User: I have a nanobody designed against a nucleotidyltransferase domain-containing protein from a Chloroflexota bacterium. Both chains are numbered straight through from their first residue.
Target sequence: MKRHLSAIGSGDSGEVTVPVLPTATLQRFRRIFAAYPELNKVVLYGSRATGKAKPRSDIDLATIGIVDDYRLGRLALDLEDMPIPQKCDLTAYESIRYAPFKRHIDNFGITIYERGDLSRFTPSA
Starting nanobody sequence: QVQLVESGGGLVQAGGSLRLSCAASGYTFSISAMGWFRQAPGKEREGVAAMSSYTDSTLYADSVKGRFTISRDKGKNTVYLQMDSLKPEDTATYYCAALVPLTIRDSALQWGQGTQVTVSS

In silico complex, binder last:
């Protein structure tokens, strides 16, 4: 049995996985994120992504696609209204200038939401 | 890691119907879209239909519009392709594909092993 990851697949543990976050929390996130058409991806990083989180650890999220500070602030407020005890820290990935931080996200980040790009299924011709 | 298993292929006469299924397992929360490609012998693999995992958005090849319908289980990682009014030119190996993250910036299609559909005249 491999170590738990916080995100749960609906398969079994034959594969992997302690959830990075409870399933109900991930489903609530998906509903909130889907309301933002410009939001391409949300990546969980930090202790929850590396397996070092405690129950009360913050939920560290990086967004890809939202370039408008007002829209990012709106999303942060929507996350703050969630009925969970943890604090959600929200950062635009595109705004990160400190290379070690960006590498941490690149290397250890777990994508918890991605807007489906149906053009990847574009029929030939 | 995501694994895809297709089922439902077979031999059918022109004008008939088949329903393909694709079940995803593994780390399926990150799948953002699923769809179907097909490849006939000697031809390039082509997209057939796709559906977003989070919305009701769909995409169809022109050659199958009105005849094929993609759908999914509610809240689930199984997609279906209902194929009606089948024609001999629909004969192909049909592959399920799922769009999953590869890195923070890149996503890739994960592929099933394929299921054969043969439409006889």
């Amino acid at each position: 049995m491999k170590r738990h990851l916080s995100a749960i697949g609906s398969g079994d543990s034959g594969e992997v996985t302690v959830p990075v976050l409870p399933t109900a929390t991930l489903q609530r996130f998906r509903r909130i994120f889907a309301a933002y058409p410009e939001l391409n991806k949300v990546v969980l990083y930090g202790s929850r992504a590396t397996g070092k989180a405690k129950p009360r650890s913050d939920i560290d999220l990086a967004t890809i696609g939202i370039v408008d500070d007002y829209r990012l602030g709106r999303l942060a407020l929507d996350l703050e209204d969630m009925p969970i005890p943890q604090k959600c820290d929200l950062t635009a990935y595109e705004s990160i200038r400190y290379a070690p931080f960006k590498r941490h996200i690149d290397n250890f980040g777990i994508t918890i939401y991605e807007r489906g790009d149906l053009s990847r299924f574009t029929p030939s011709a | 890691q995501v694994q895809l298993v297709e089922s439902g292929g077979g031999l059918v006469q022109a004008g008939g119907s088949l329903r393909l299924s694709c079940a995803a397992s593994g780390y399926t929360f990150s799948i953002s879209a699923m769809g179907w490609f097909r490849q006939a012998p000697g031809k390039e693999r082509e997209g057939v239909a796709a559906m977003s995992s989070y919305t009701d958005s769909t995409l169809y090849a022109d050659s199958v519009k009105g005849r094929f319908t993609i759908s999914r289980d509610k809240g689930k990682n199984t997609v279906y392709l209902q194929m009606d009014s089948l024609k001999p030119e629909d004969t192909a190996t049909y592959y399920c594909a799922a769009l999953v993250p590869l890195t923070i910036r890149d996503s890739a299609l994960q592929w099933g092993q394929g299921t054969q559909v043969t439409v006889s005249s």
How does this design sit on the target?

Model: All three CDRs take part. In CDR1, F29 lies against the target's L26, R30 and I112. In CDR2, Y54 covers the target's R30 and Y113, while L59 meets its L118. In CDR3, I104 reaches the target's V43, I64, Y93 and D106, and its backbone hydrogen-bonds to K41. Near the middle, the target's F121 is surrounded by the binder's A33, F37, A50, L99 and L109. All of this is modelled: the effects on binding are predictions, made by scoring computer-generated interfaces, and none is a laboratory measurement.

User: Let me start with that CDR3 isoleucine. I104V trims it by one carbon. Does the shorter side chain matter?

Model: It ranks about level with the parent sequence, which therefore stays as it is. V104 keeps the backbone hydrogen bond to the target's K41 and still touches V43 and D106, but no longer reaches I64 or Y93. Probably the two side chains are alike enough, both apolar and branched, for the loss to be tolerated.

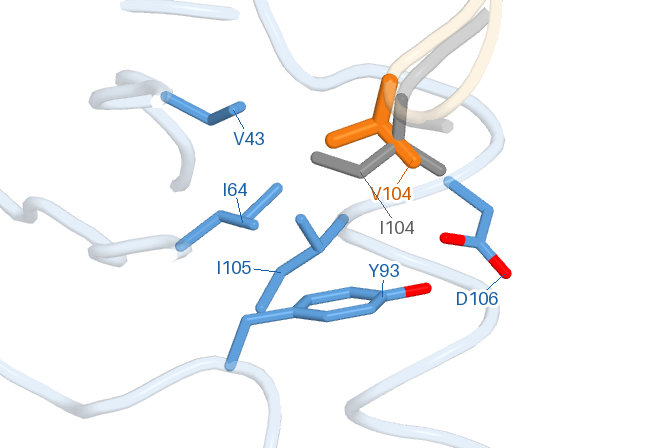
I104V in close-up, with the old side chain in gray, the new one in orange and the target's V43, I64, Y93, I105 and D106 in blue. In every panel, a dashed line is a polar contact in that particular model; a bond that most other predictions lack is treated as absent in the text.

User: Next, S107T, also in CDR3. S107 hydrogen-bonds to the target's E114, and its backbone does the same with R120. What does an extra methyl group do?

Model: Very little, by the predictions: the variant is on a par with the parent sequence and isn't carried forward. T107 keeps both hydrogen bonds and adds some contact with E114, while the binder's R105 forms a salt bridge with the target's D106. Threonine has the same hydroxyl group as serine, which likely explains why so little shifts.

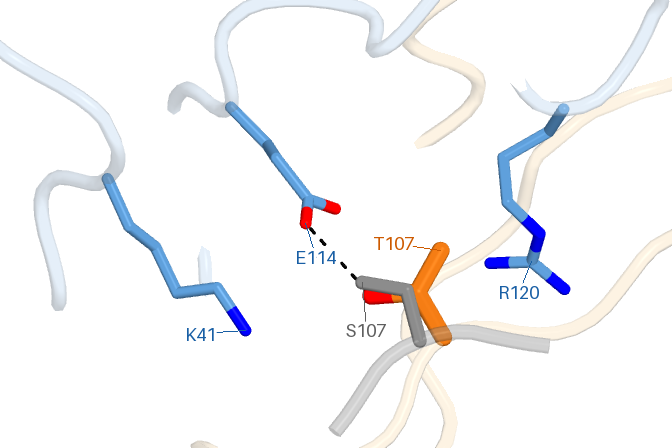
S107T beside the target's K41, E114 and R120.

User: What about S57E in CDR2? S57 only grazes the target's L118.

Model: No real difference is predicted, so the parent sequence stands. E57 does lie more fully against L118, but that neighbor is apolar and gives the new negative charge no partner, which may be why the added contact earns nothing.

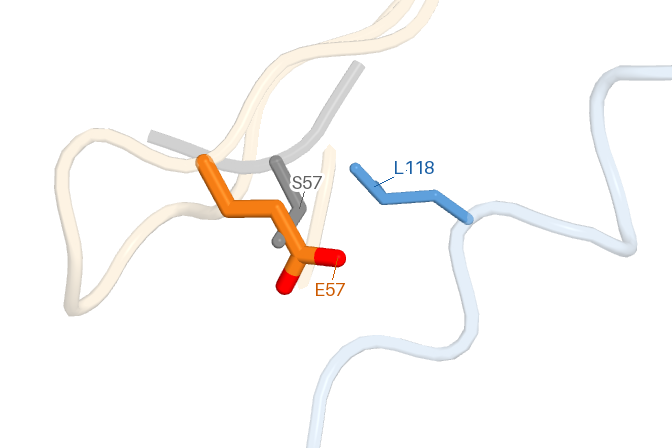
S57E beside the target's L118.

User: Now CDR1. Y27 rests on the target's I110. Does Y27M keep that apolar contact?

Model: The ranking barely moves, and the parent sequence is kept. M27 itself has no lasting contact with the target. Its neighbor F29 shifts, touching I110 but giving up L26 and R30. As losing Y27's contact costs so little, that residue probably contributes little here.

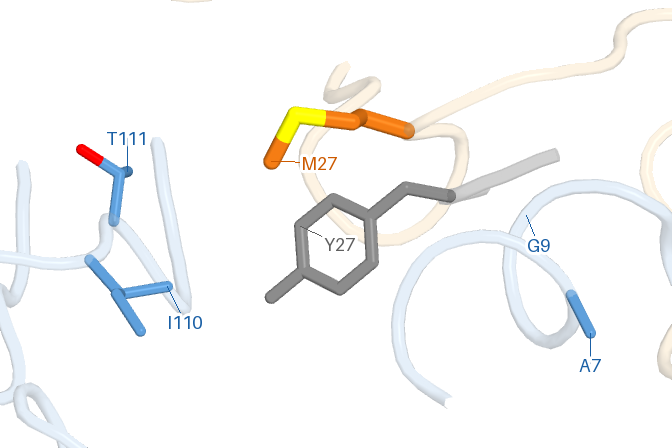
Y27M, with the target's A7, G9, I110 and T111 drawn.

User: Back to CDR2 for T55I. T55 makes no lasting contact with the target. Can a larger, greasier residue find one?

Model: It can, and the variant ranks better, so T55I joins the parent sequence. I55 now lies against the target's R115, and the neighboring Y54 gains a hydrogen bond to the target's R30. The likely reason is that isoleucine offers more apolar surface than threonine, enough to cover part of R115.

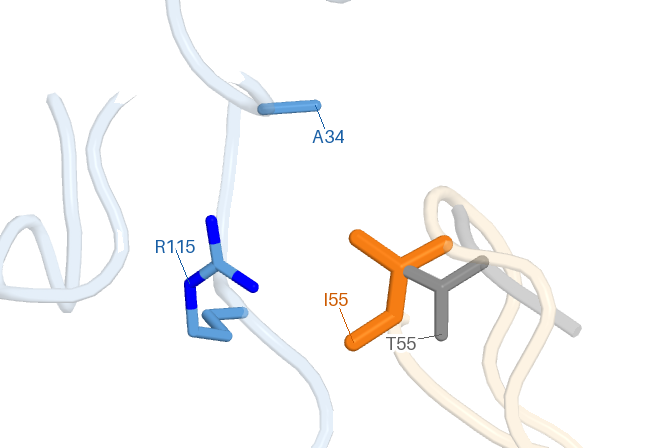
T55I beside the target's A34 and R115.

User: With I55 in place, I'd like to try L99E in CDR3. L99 touches the target's D117, R120 and F121, so a glutamate there would meet both kinds of charge.

Model: This change is expected to help, and it too is carried forward. E99 forms a salt bridge with R120, still touches F121, and hydrogen-bonds to the backbone of D117, although it sits near the like charges of E114 and D117. Elsewhere, the binder's R105 pairs with the target's D106, and E46 and I104 gain contacts with P123 and G109, while T103 loses a backbone hydrogen bond to K41. The bond with R120 is the plausible source of the gain, outweighing the nearby repulsion.

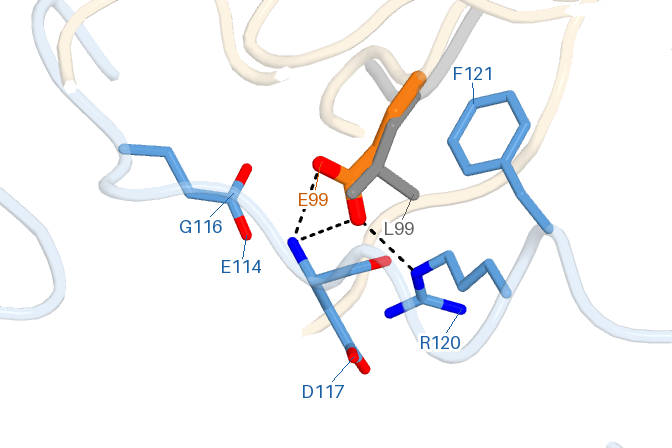
L99E among the target's E114, G116, D117, R120 and F121.

User: Could position 55 do still more? I55 now touches the target's A34 and R115. I55Y would add an aromatic ring and a hydroxyl group.

Model: That variant ranks worse, so I55 stays. The contacts don't explain it: Y55 still touches A34 and R115, and even gains hydrogen bonds to Y113 and R115. On paper it looks richer, which is a reminder that counting contacts doesn't settle a ranking.

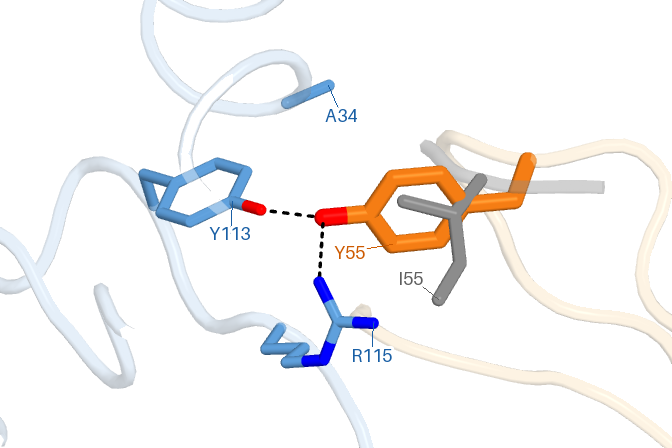
I55Y beside the target's A34, Y113 and R115.

User: L109, at the end of CDR3, lies against the target's R120 and F121. What happens with L109R?

Model: It ranks far worse, and the parent sequence is unchanged. R109 hydrogen-bonds to the backbone of R120 but loses the leucine's contact with both residues. E99 also loses its hydrogen bond to D117's backbone. The probable cause is a positive charge placed beside the target's own arginine, where an apolar side chain had been covering F121.

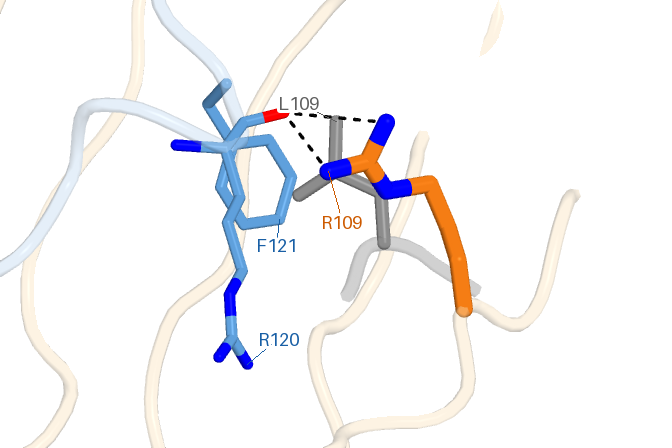
L109R beside the target's R120 and F121.

User: I104 again, this time with a polar ring: I104H. In the current parent sequence, I104 touches the target's V43, Y93, D106 and G109, and its backbone bonds to K41.

Model: This one is expected to hurt, so I104 remains. H104 gains a hydrogen bond to D106, but the backbone bond to K41 goes, along with the contacts to V43, Y93 and G109. New hydrogen bonds from the binder's S32 and S52 don't make up for it. A polar ring seems a poor replacement for an apolar side chain against V43 and Y93.

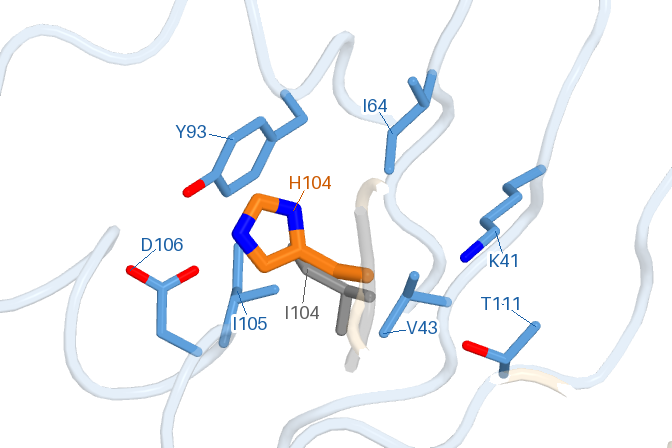
I104H, with the target's K41, V43, I64, Y93, I105, D106 and T111 drawn.

User: A50 in CDR2 is small and sits against the target's F121. Could A50R reach further?

Model: The variant ranks far worse, and A50 is kept. The model can't settle on a reliable placement for the complex, so there are no new contacts to interpret. Most likely, a long, charged side chain doesn't fit where a small alanine meets an aromatic ring.

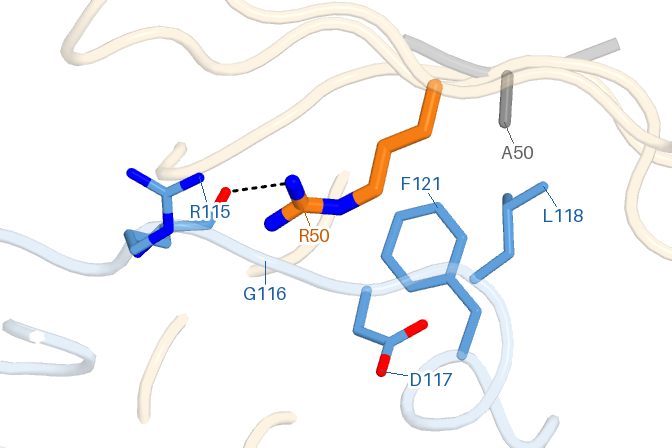
A50R, with the target's R115, G116, D117, L118 and F121 drawn.

User: A33 in CDR1 touches the same phenylalanine. Does A33R behave differently?

Model: No, it is also predicted to be far worse, and the parent sequence stays put. Again the modelling yields no trustworthy pose. The same inference applies: arginine is probably too big and too polar for this spot against F121.

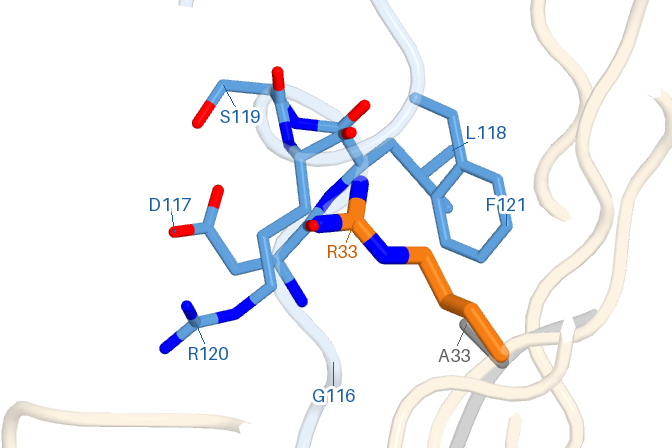
A33R laid onto the earlier design's pose, near the target's G116, D117, L118, S119, R120 and F121.

User: Staying in CDR1, S30 only brushes the target's T111. What would S30N bring?

Model: It ranks far better and becomes part of the parent sequence. N30's side chain hydrogen-bonds to the backbone of T111. Around it, F29 reaches P19, S52 hydrogen-bonds to the backbone of G116, and L59 touches F121. E46 loses P123, and E99 loses its bond to D117's backbone but also moves away from that residue's like charge. Asparagine's longer, polar side chain probably makes the link to T111 possible, though the surrounding shifts may share in the gain.

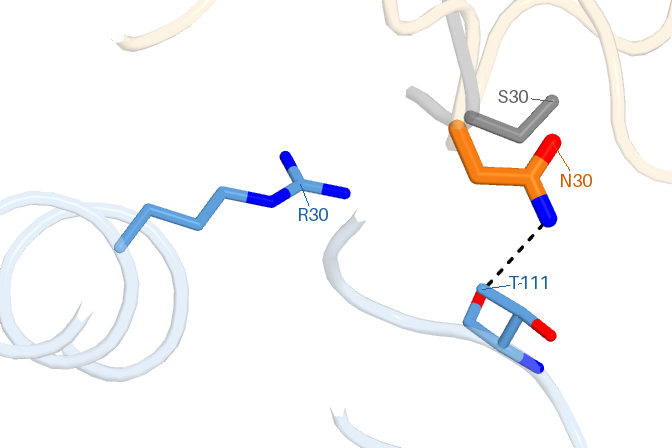
S30N beside the target's R30 and T111.

User: Y54 in CDR2 hydrogen-bonds to the target's R30 and lies against both R30 and Y113. Y54F removes only the hydroxyl group. Is that bond worth much?

Model: Apparently not: the variant comes out roughly even, and Y54 is retained. F54 still covers R30 and Y113 but has lost the hydrogen bond. F29's contact with P19, I104's with D106 and R105's hydrogen bond to Y93 also disappear. The aromatic ring, which both residues share, probably does most of the work here.

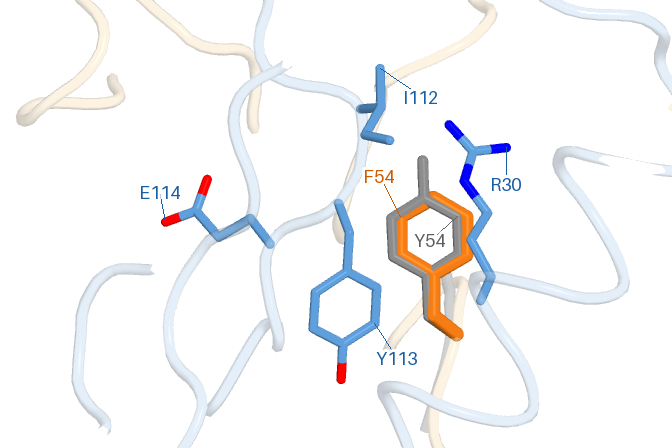
Y54F beside the target's R30, I112, Y113 and E114.

User: Arginine failed at A50, but A50P is far smaller. Does it suit F121?

Model: It ranks worse, though not as badly as the arginine, and A50 stays. P50 touches both L118 and F121, more than alanine did. However, S52 loses its hydrogen bond to G116's backbone, F29 loses P19, and L59 loses L118. Proline is rigid, so it may be disturbing the loop around it.

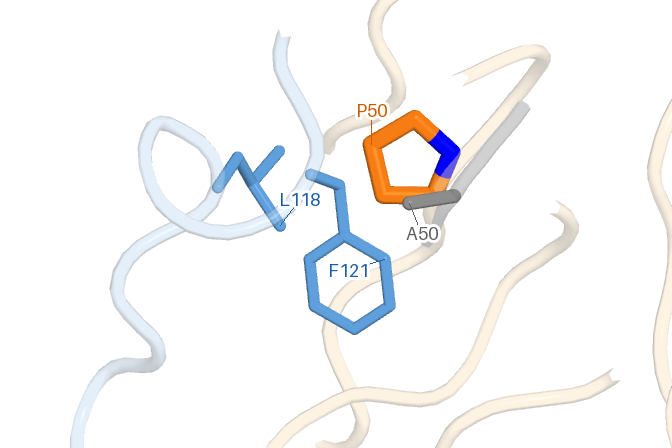
A50P beside the target's L118 and F121.

User: Let me revisit Y27, which now just skims the target's I110. Is Y27R any different from the methionine?

Model: The outcome is much the same, with no clear change in rank, and the parent sequence holds. R27 skims I110 just as the tyrosine did, while F29 loses L26. With so little contact before or after, the side chain here seems to matter little.

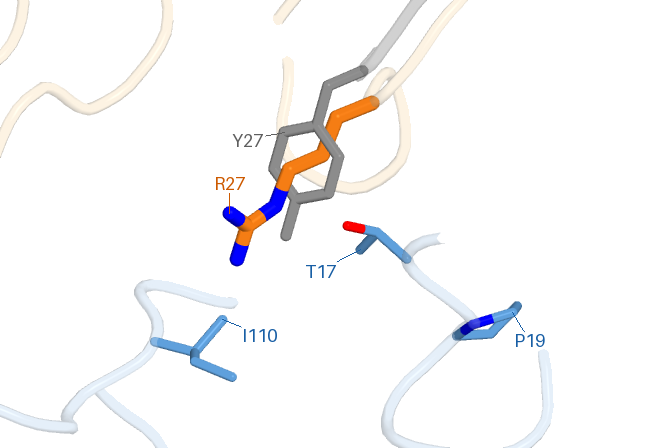
Y27R, with the target's T17, P19 and I110 drawn.

User: L102 in CDR3 has no lasting contact with the target. Can L102R find one?

Model: It can't, and the variant ranks about equal, so L102 stays. R102 is just as detached, and the only recorded shift is F29 losing P19. A side chain that doesn't meet the target would be expected to have little effect.

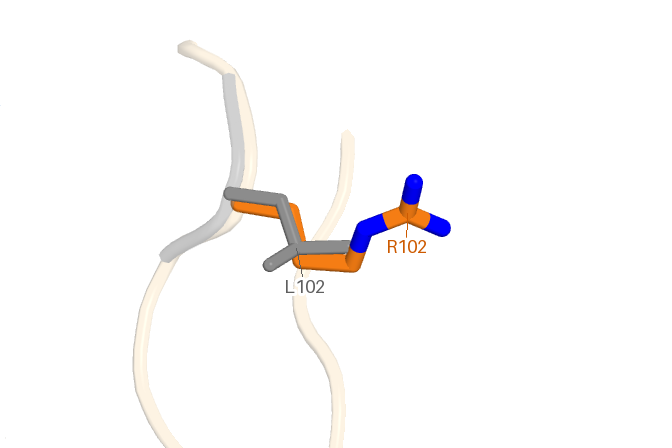
L102R, where no target residue is close enough to be drawn.

User: One more at I104, which now touches the target's V43, Y93 and D106 and keeps its backbone bond to K41. I104L has the same size and the same greasiness. Is it a safe swap?

Model: Surprisingly, it ranks worse, and I104 is kept. L104 retains all those contacts, including the backbone bond, and adds I105. F29 loses P19, but the same loss accompanies Y54F and L102R, which hold level. The contacts therefore don't explain the drop; the different branching of leucine is one possibility.

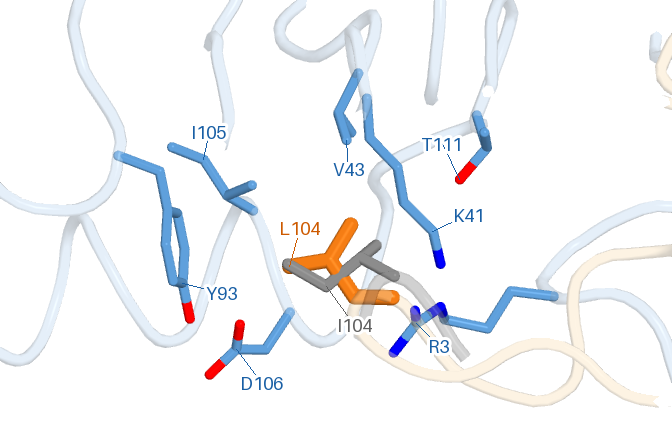
I104L, with the target's R3, K41, V43, Y93, I105, D106 and T111 drawn.

User: So which sequence comes out on top?

Model: The best is the current parent sequence, which carries S30N/T55I/L99E and is predicted to bind far better than the starting design.
Final nanobody sequence: QVQLVESGGGLVQAGGSLRLSCAASGYTFNISAMGWFRQAPGKEREGVAAMSSYIDSTLYADSVKGRFTISRDKGKNTVYLQMDSLKPEDTATYYCAAEVPLTIRDSALQWGQGTQVTVSS

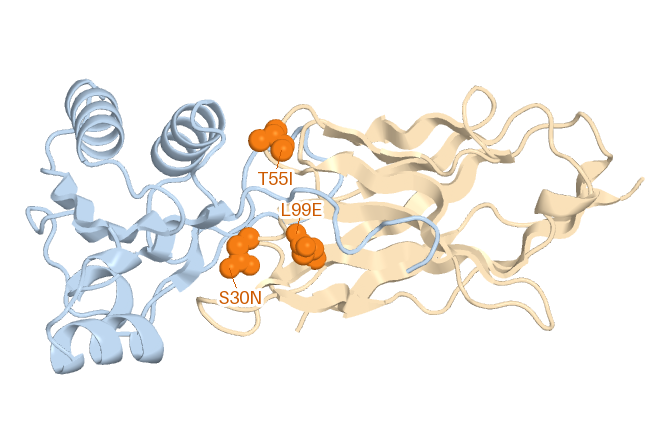
The whole final complex, with the target in pale blue, the binder in pale orange and the side chains that differ from the start as orange spheres.

User: What does this target want from a binder, then?

Model: Around the target's F121, the predictions favor small residues at 33 and 50 and an apolar one at 109. Arginine is predicted to be far worse at all three, and even proline hurts at 50. At 99, they favor a negative charge that can pair with the target's R120.

At 104, they favor a branched apolar side chain facing V43 and Y93: isoleucine and valine rank about level, while histidine and leucine fall behind. At 30, asparagine is favored for its hydrogen bond to T111's backbone, though neighboring contacts shift with it. At 55, isoleucine beats both threonine and tyrosine, for reasons only partly visible in the contacts.

An aromatic ring at 54 covers R30 and Y113 with or without its hydroxyl group, and a hydroxyl-bearing residue at 107 keeps the bond to E114. Positions 27, 57 and 102 tolerate the changes tried, so they look like poor places to seek large gains. Above all, the predictions advise against putting bulk or positive charge against F121, and against judging a change by its number of contacts alone.